# Side chains at the interface of a DUF1064 minibinder

The binder covers a surface of strands and loops on a DUF1064 domain-containing protein from Pseudomonadota, where hydrophobic side chains lie among charged residues and exposed backbone groups.

Target sequence: MTPYSWNKRVKGRARPRPVPGKMNQTEQAYADHLRLLMLAGEILSYEFEPLKLKLADKTFYTPDFMVVGKDGLIELHEVKGFWEDDARVKIKVAAKQHWMFTFVGVMRKGANWSLEAF

The 86-residue minibinder meets this surface with its second and third helices.

Starting sequence: NEKELLKEAEDHAKELIEKYVLDKSLTAEEKIKVVKKESNKKLLELMDKAKEQNSDPDVVFDIRSDLYNKAYENFDHIVYLIKKNQ

Predicted starting complex, target first:
Amino acid sequence: MTPYSWNKRVKGRARPRPVPGKMNQTEQAYADHLRLLMLAGEILSYEFEPLKLKLADKTFYTPDFMVVGKDGLIELHEVKGFWEDDARVKIKVAAKQHWMFTFVGVMRKGANWSLEAF
Amino acid sequence: NEKELLKEAEDHAKELIEKYVLDKSLTAEEKIKVVKKESNKKLLELMDKAKEQNSDPDVVFDIRSDLYNKAYENFDHIVYLIKKNQ
């Protein structure tokens, strides 16, 4: 019998989790944009770094924002000033693995934002 | 409290299996769509409960991560069952 157990993940990780809540300048600007969208009723909620995804054994990815759309579905937004090729591949792989959700790449474009769904 | 939230997640997955996997009135695609929507809704509910029940943001983050990964695993299993029984 194979025991299931979320409780048996590796205890006491070798590296502590970074302190949440410290946005860089671009992430803060996007959070301000999301706040306005929420106030306008275009999204239901947003949250910065709400959780981490398991991509593989001992491999995790923390999206920048979780955004709940008007349809009640979860979108995971990744804010980049610049997309490196390996970062784009990573989000594409995550989107295929975790297809229960929508993954959105976000780039600043002047005073606006360019969104790409993966 | 995490244990209780994870149990609620597991019980909900069982309800989805009972309700949809063998439902002859829906196509496999329709089943997957509704299971996806209902799974998203339950996960958000449990993530809110985790935040309500815990004051330490690091604890909330870890519990939500466990809840998400449980939801993802359960969703994959339900989709497998839907496809197996179409």

All structures and effects on binding here are computed rather than measured, and may be mistaken. Each round mutates the incumbent, the best binder so far, and mutations carry forward only when the variant replaces it.

## Round 1: Val79Phe

Binder Val79, in helix 3, rests against target Trp99. Suppose Val79Phe is introduced. What happens to binding?

Result: Probably little change. Phenylalanine meets the same tryptophan, and its extra bulk apparently adds nothing.

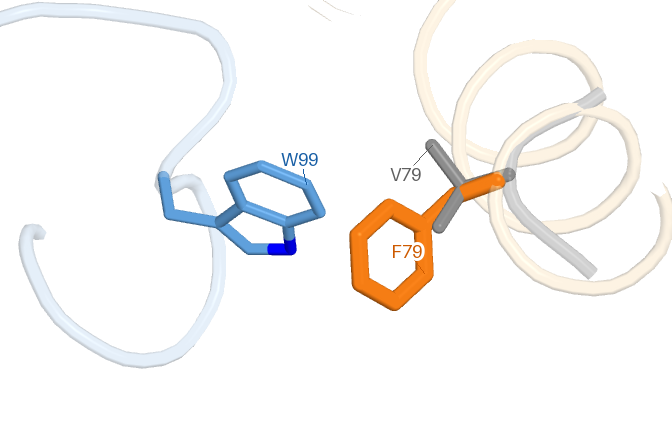
Val79Phe beside target Trp99, with the old side chain gray, the new one orange and target residues blue. Each close-up shows one of several predicted models, with close polar atoms joined by dashes; the text goes by what most predictions agree on, which may be fewer bonds.

## Round 2: Leu44Phe

Binder Leu44, in helix 2, touches target Met66, Val68 and Ile74. Does Leu44Phe gain or lose affinity against the incumbent?

Result: Neither; predicted affinity is conserved. The ring touches target Ser45 and Val68 while binder Lys41 reaches target Gly72, seemingly an even trade.

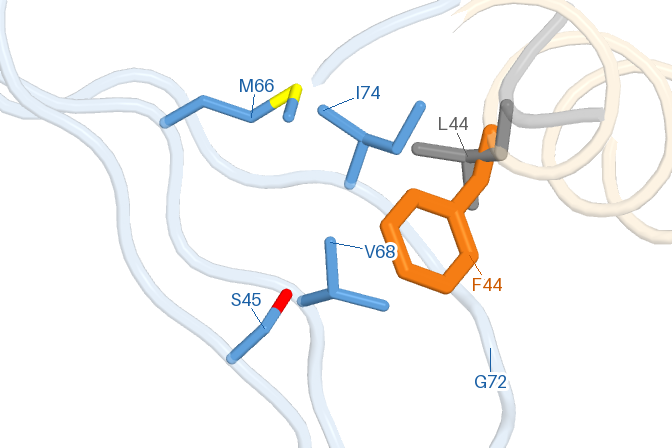
Leu44Phe among target Ser45, Met66, Val68 and Ile74.

## Round 3: Ile32Glu

Binder Ile32, in helix 2, leans on target Trp99. Is Ile32Glu neutral for binding?

Result: Yes, it is predicted to be neutral. Glutamate only grazes the tryptophan, suggesting that this hydrophobic contact contributes little.

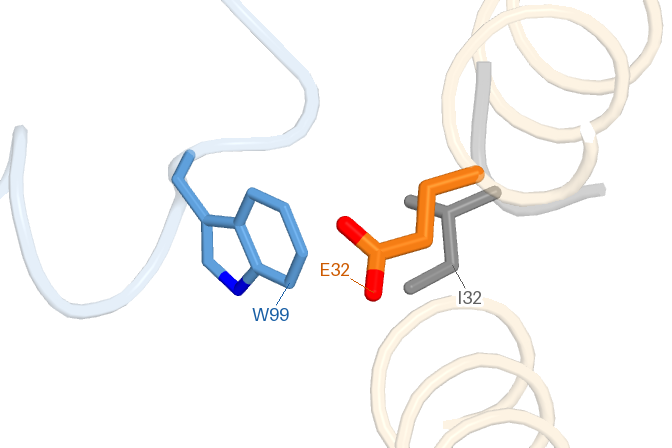
Ile32Glu beside target Trp99.

## Round 4: Asn40Phe + Arg64Lys + Lys70Phe

In helix 2, binder Asn40 touches target Leu73, Ile74 and Phe101 and hydrogen-bonds to the backbone of Ile74 and Met100. In helix 3, binder Arg64 forms a salt bridge with target Glu47, while binder Lys70 has no lasting target contact. Suppose all three mutate. What happens to binding?

Result: Little change is expected. Binder Phe40 trades its hydrogen bonds for packing against target Met100. Binder Lys64 keeps the bridge and adds a backbone bond to target Pro50, and binder Phe70 remains unengaged. Gains and losses may cancel.

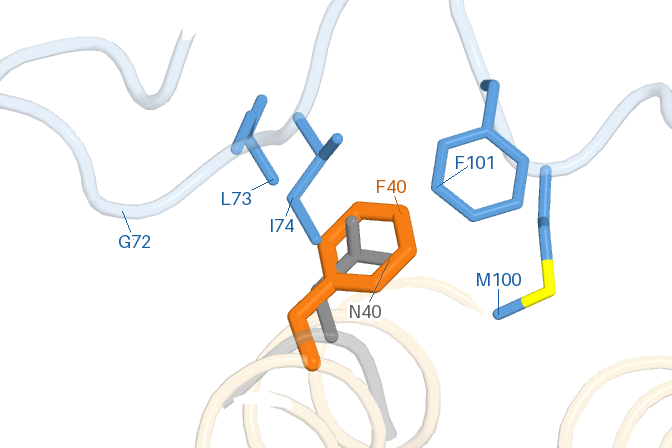
Asn40Phe among target Leu73, Ile74, Met100 and Phe101.

## Round 5: Tyr72Gln

Binder Tyr72, in helix 3, lies against target Gln97 and His98, hydrogen-bonding to the former's backbone. Does Tyr72Gln gain or lose affinity?

Result: It gains greatly in predicted affinity and becomes the incumbent. Glutamine touches target Gln97, His98 and Met100 and bonds to the backbone of Trp99 and Met100. Binder Asp76 also gains a hydrogen bond to target Trp99. A flexible amide, both donor and acceptor, probably suits this loop's backbone better than a bulky phenol.

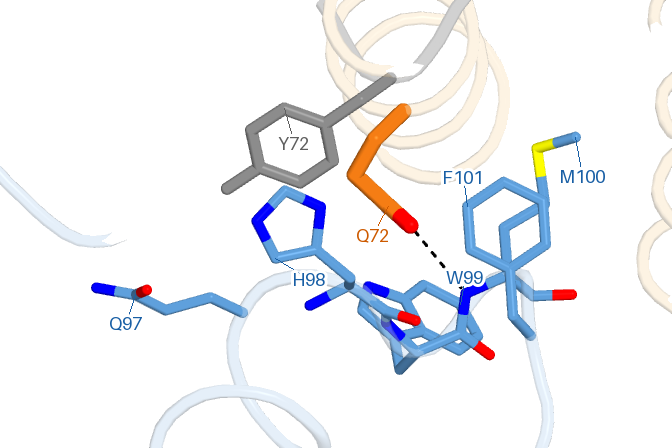
Tyr72Gln along the target segment from Gln97 to Phe101.

## Round 6: Arg64Asn

Binder Arg64 pairs with target Glu47. Is Arg64Asn a neutral change?

Result: No, it is predicted to be detrimental. Asparagine bonds to the backbone of target Pro50, the binder shifts, and its Lys51 takes up the glutamate. That substitute apparently cannot replace a long, positive side chain at position 64.

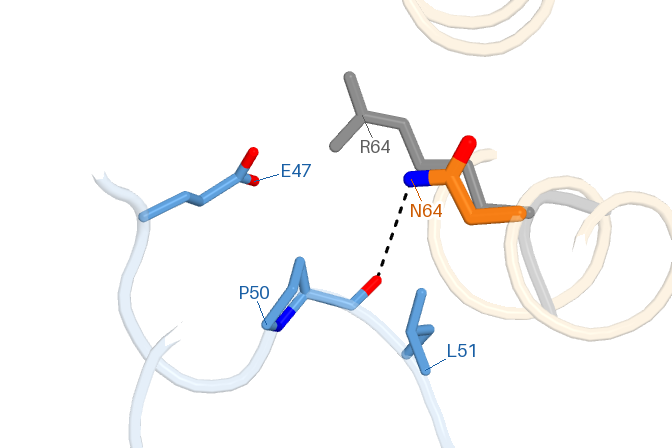
Arg64Asn near target Glu47 and Pro50.

## Round 7: Asp58Gly

Binder Asp58, in helix 3, forms a salt bridge with target Arg17. Suppose Asp58Gly is introduced. How does binding respond?

Result: Hardly at all, by prediction. Glycine makes no stable contact, so the bridge seems dispensable.

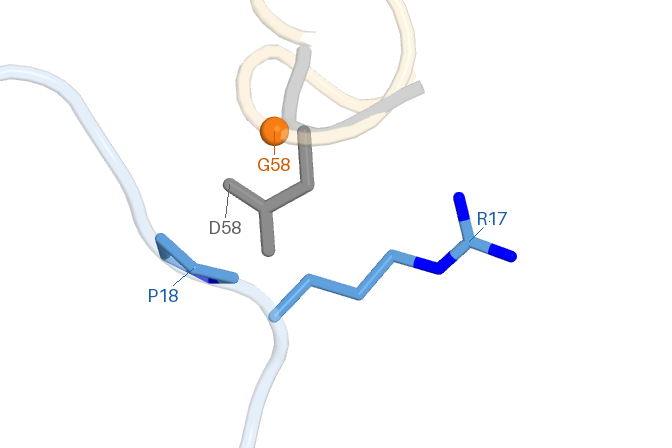
Asp58Gly near target Arg17 and Pro18.

## Round 8: Ser65Gln

Binder Ser65, in helix 3, touches target Lys52 and bonds to its backbone. Does Ser65Gln gain or lose affinity?

Result: Neither; computed affinity holds. Glutamine keeps both interactions and reaches target Leu51, but the binder shifts and loses packing elsewhere, perhaps offsetting its new contacts.

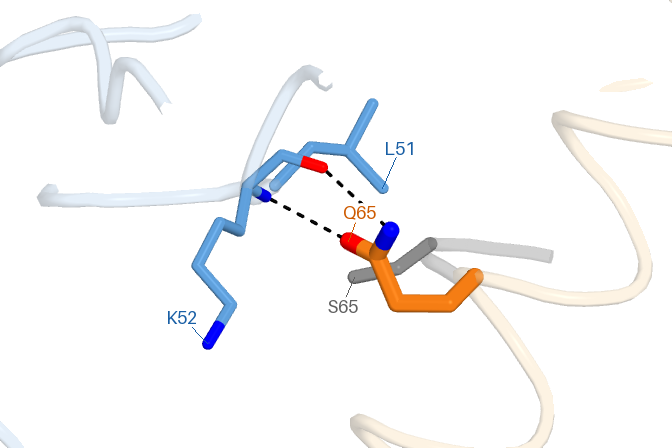
Ser65Gln beside target Leu51 and Lys52.

## Round 9: Asn40Tyr

Binder Asn40 sits against target Leu73, Ile74 and Phe101, bonding to the backbone of Ile74. Is Asn40Tyr neutral?

Result: No, it is predicted to be highly detrimental. Tyrosine bonds to the backbone of target Met100 instead, and binder Ser39, Leu43 and Ala71 each lose a contact. The ring may wedge its neighbours away from the target.

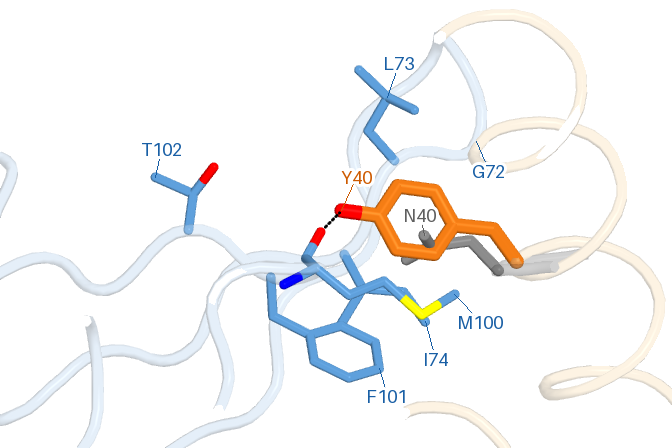
Asn40Tyr among target Leu73, Ile74, Met100 and Phe101.

## Round 10: Asp58Ala + Tyr68Arg + Gln72Asn

Binder Tyr68, in helix 3, nestles among target Leu51, Leu53, Ile74, Leu76 and Phe101. Binder Asp58 pairs with target Arg17, and binder Gln72 bonds to target Trp99 and Met100. Suppose all three mutate. What happens to binding?

Result: It is expected to weaken. Alanine still touches target Arg17, arginine loses target Ile74 and Leu76, and asparagine bonds instead to the backbone of target Gln97. Charge in a hydrophobic patch and a shortened amide are both plausible causes.

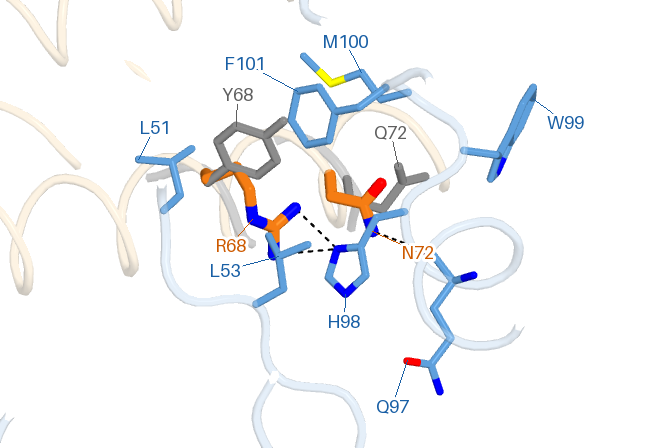
Tyr68Arg + Gln72Asn near target Leu51, Leu53, Gln97 and Phe101.

## Round 11: Asn40Phe

Binder Asn40 holds the backbone of target Ile74, beside Leu73 and Phe101. Does Asn40Phe alone gain or lose affinity?

Result: It loses a great deal of predicted affinity. The hydrogen bond disappears, and binder Ser39 and Leu43 lose packing, again suggesting crowding. Round 4 may tolerate the ring because of its companion mutations or because binder Tyr72 is still present.

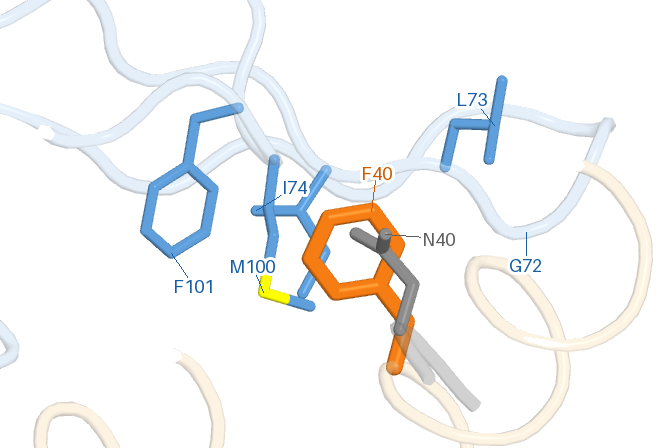
Asn40Phe beside target Leu73, Ile74, Met100 and Phe101.

## Round 12: Phe61Met

Binder Phe61, in helix 3, covers target Arg17, Pro50, Leu51 and Lys52. Is Phe61Met neutral?

Result: No, modelled binding suffers. Methionine retains only target Leu51 and Lys52, and new salt bridges elsewhere do not compensate. A broad ring probably fits this loop surface better.

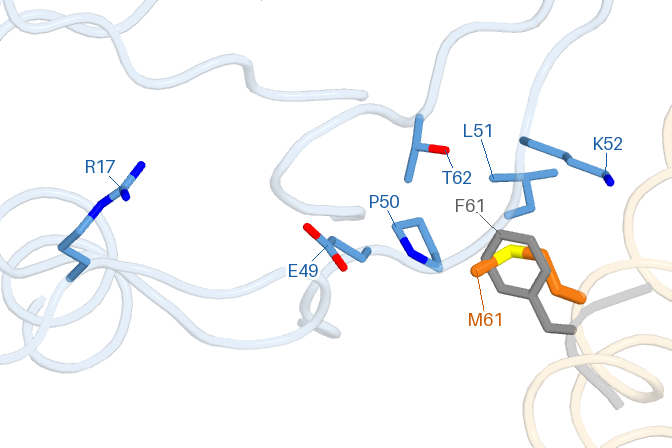
Phe61Met against target Arg17, Pro50, Leu51 and Lys52.

## Round 13: Ile32Arg + Phe61Arg + Asp76Ser

Binder Ile32 and Asp76 both contact target Trp99, while binder Phe61 spans target Arg17 and Pro50 to Lys52. Suppose all three mutate. How does binding respond?

Result: It is predicted to weaken sharply. The binder shifts, its Arg32 disengages, its Arg61 touches only target Leu51, and its Ser76 merely brushes target Trp99. Losing the ring probably contributes, given round 12, but the effects are not separated.

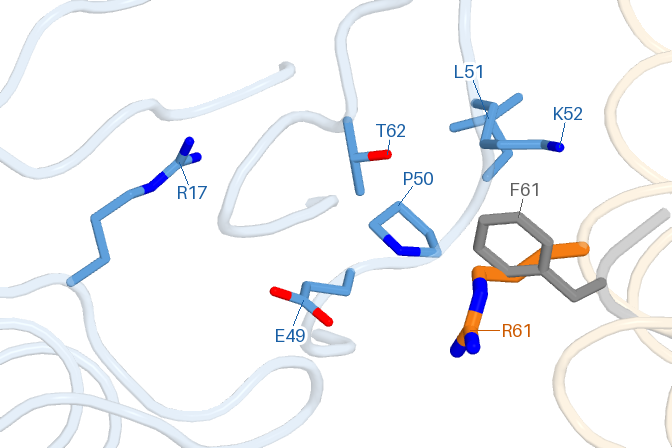
Phe61Arg near target Arg17, Pro50, Leu51 and Lys52.

## Round 14: Lys37Met + Ser65Leu + Tyr68Trp

Binder Lys37, in helix 2, skims target Asp71 and Leu73. Binder Ser65 bonds to target Lys52, and binder Tyr68 occupies the hydrophobic patch around target Leu53. Does this variant gain or lose affinity?

Result: It gains predicted affinity, and all three mutations carry forward. Methionine settles against target Leu73, and leucine lightly touches target Leu51 to Leu53. Tryptophan keeps the patch contacts and hydrogen-bonds to target His98. More nonpolar surface may help, though this round credits no single mutation.

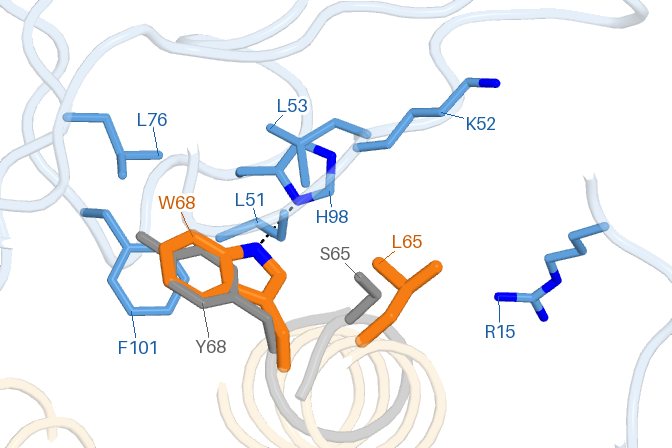
Ser65Leu + Tyr68Trp near target Leu51, Leu53, His98 and Phe101.

## Round 15: Lys36Arg

Binder Lys36, in helix 2, lies against target Leu73 and Met100. Is Lys36Arg neutral?

Result: No, it is predicted to be beneficial, and the variant becomes the incumbent. Arginine hydrogen-bonds to target Thr102 and the backbone of Trp99, Met100 and Phe101. With charge unchanged, the likely advantage is the guanidinium group's spread of donors.

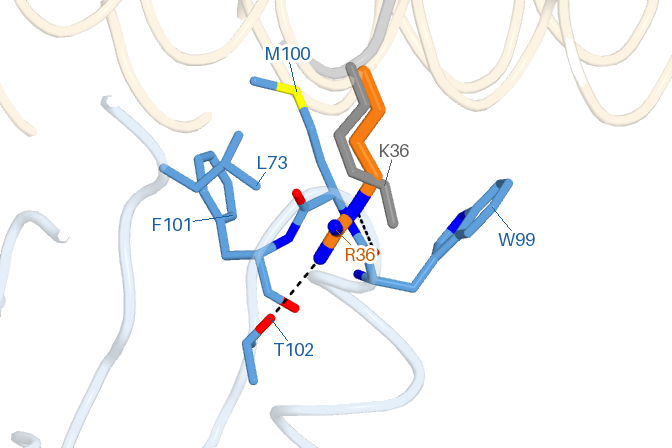
Lys36Arg along the target segment from Trp99 to Thr102.

## Round 16: Asp58Gly

In the new incumbent, binder Asp58 touches and pairs with target Arg17. Suppose Asp58Gly is introduced here. What happens to binding?

Result: Again, little change is predicted, so aspartate stays. The bridge vanishes, perhaps cheaply because water can solvate the freed arginine.

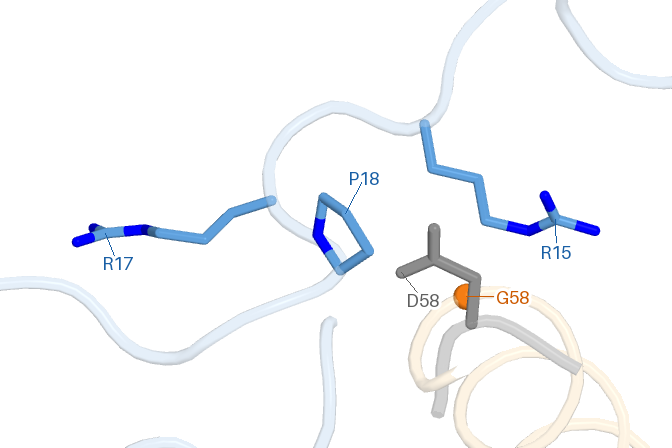
Asp58Gly near target Arg15, Arg17 and Pro18.

## Round 17: Leu65Ser

Binder Leu65 now rests on target Leu51. Does the Leu65Ser reversion gain or lose affinity?

Result: It loses predicted affinity. Serine recovers its backbone bond to target Lys52, but binder Arg36 loses its hold on target Phe101. Leucine's nonpolar packing seems worth more here than that bond.

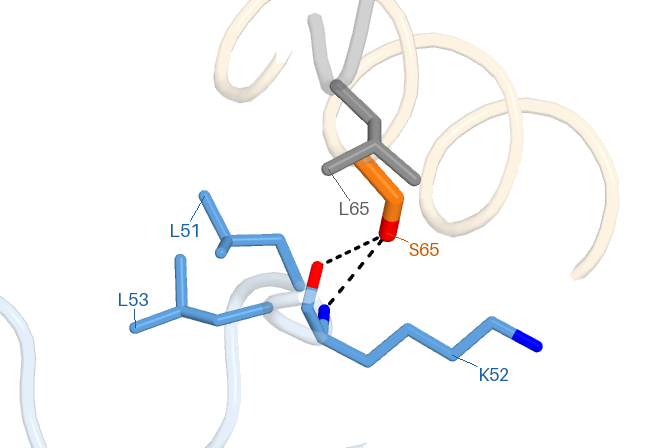
Leu65Ser beside target Leu51, Lys52 and Leu53.

## Round 18: Met37Lys + Leu44Ile + Arg64Asn

Binder Met37 touches target Leu73, binder Leu44 meets target Val68 and Ile74, and binder Arg64 pairs with target Glu47. Is mutating all three neutral?

Result: No, computed binding is far weaker. Lysine and isoleucine keep their predecessors' partners, while asparagine loses the bridge and scarcely reaches target Pro50. That loss probably contributes, as in round 6, but the contacts do not clearly explain the larger drop.

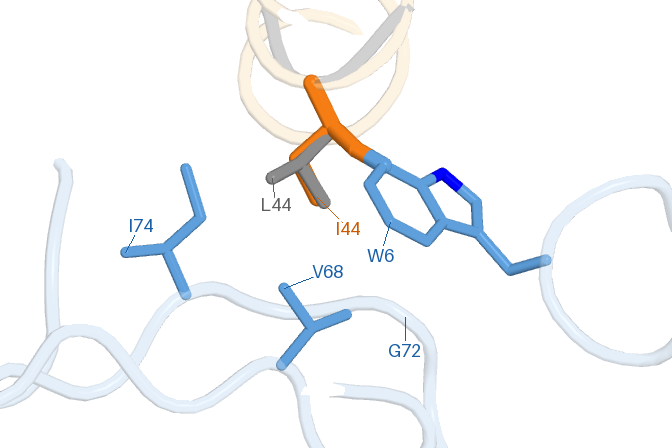
Leu44Ile near target Val68 and Ile74, with the old binder overlaid on the new pose.

## Round 19: Met37Lys + Asp58Gly + Leu65Ser

Binder Met37, Asp58 and Leu65 contact target Leu73, Arg17 and Leu51, respectively. Suppose all three mutate. What happens to binding?

Result: It is expected to weaken. Lysine keeps target Leu73, glycine hardly reaches target Arg17, and serine bonds to target Lys52. Leu65Ser could account for the decline, since it is detrimental alone.

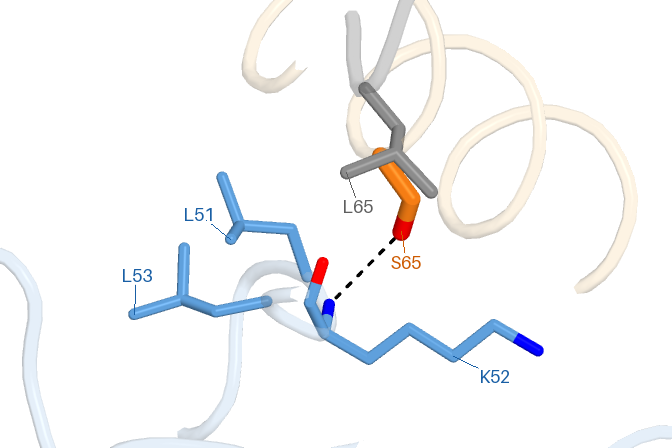
Leu65Ser near target Leu51, Lys52 and Leu53.

## What this target wants from a binder

The best design is the incumbent from round 15. It carries Lys36Arg + Lys37Met + Ser65Leu + Tyr68Trp + Tyr72Gln, has a confidently modelled interface, and is predicted to bind far better than the start.

Final sequence: NEKELLKEAEDHAKELIEKYVLDKSLTAEEKIKVVRMESNKKLLELMDKAKEQNSDPDVVFDIRLDLWNKAQENFDHIVYLIKKNQ

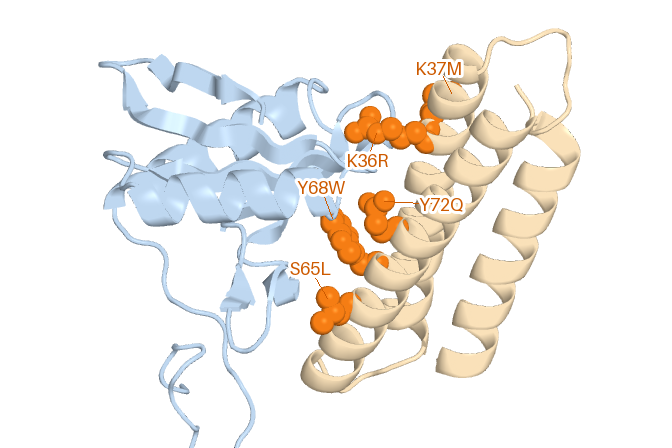
The final complex, with the target pale blue, the binder pale orange and side chains that differ from the start as orange spheres.

The predictions favor long polar side chains that reach the target's backbone around Trp99 and Met100: glutamine at binder position 72 and arginine at 36. Around target Leu51 they favor hydrophobic cover, with phenylalanine at binder position 61, leucine at 65 and probably an aromatic ring at 68. They also favor a compact amide at binder position 40 and a positive charge at 64, facing target Glu47. Binder Met37 and Trp68 belong to a favorable combination, but neither is tested alone.

Binder positions 32, 44, 58 and 79 tolerate the single mutations tried. The predictions argue against rings at 40 alongside Gln72, removing the ring at 61, asparagine at 64 and serine at 65, and more tentatively against charge at 68 or a shorter amide at 72.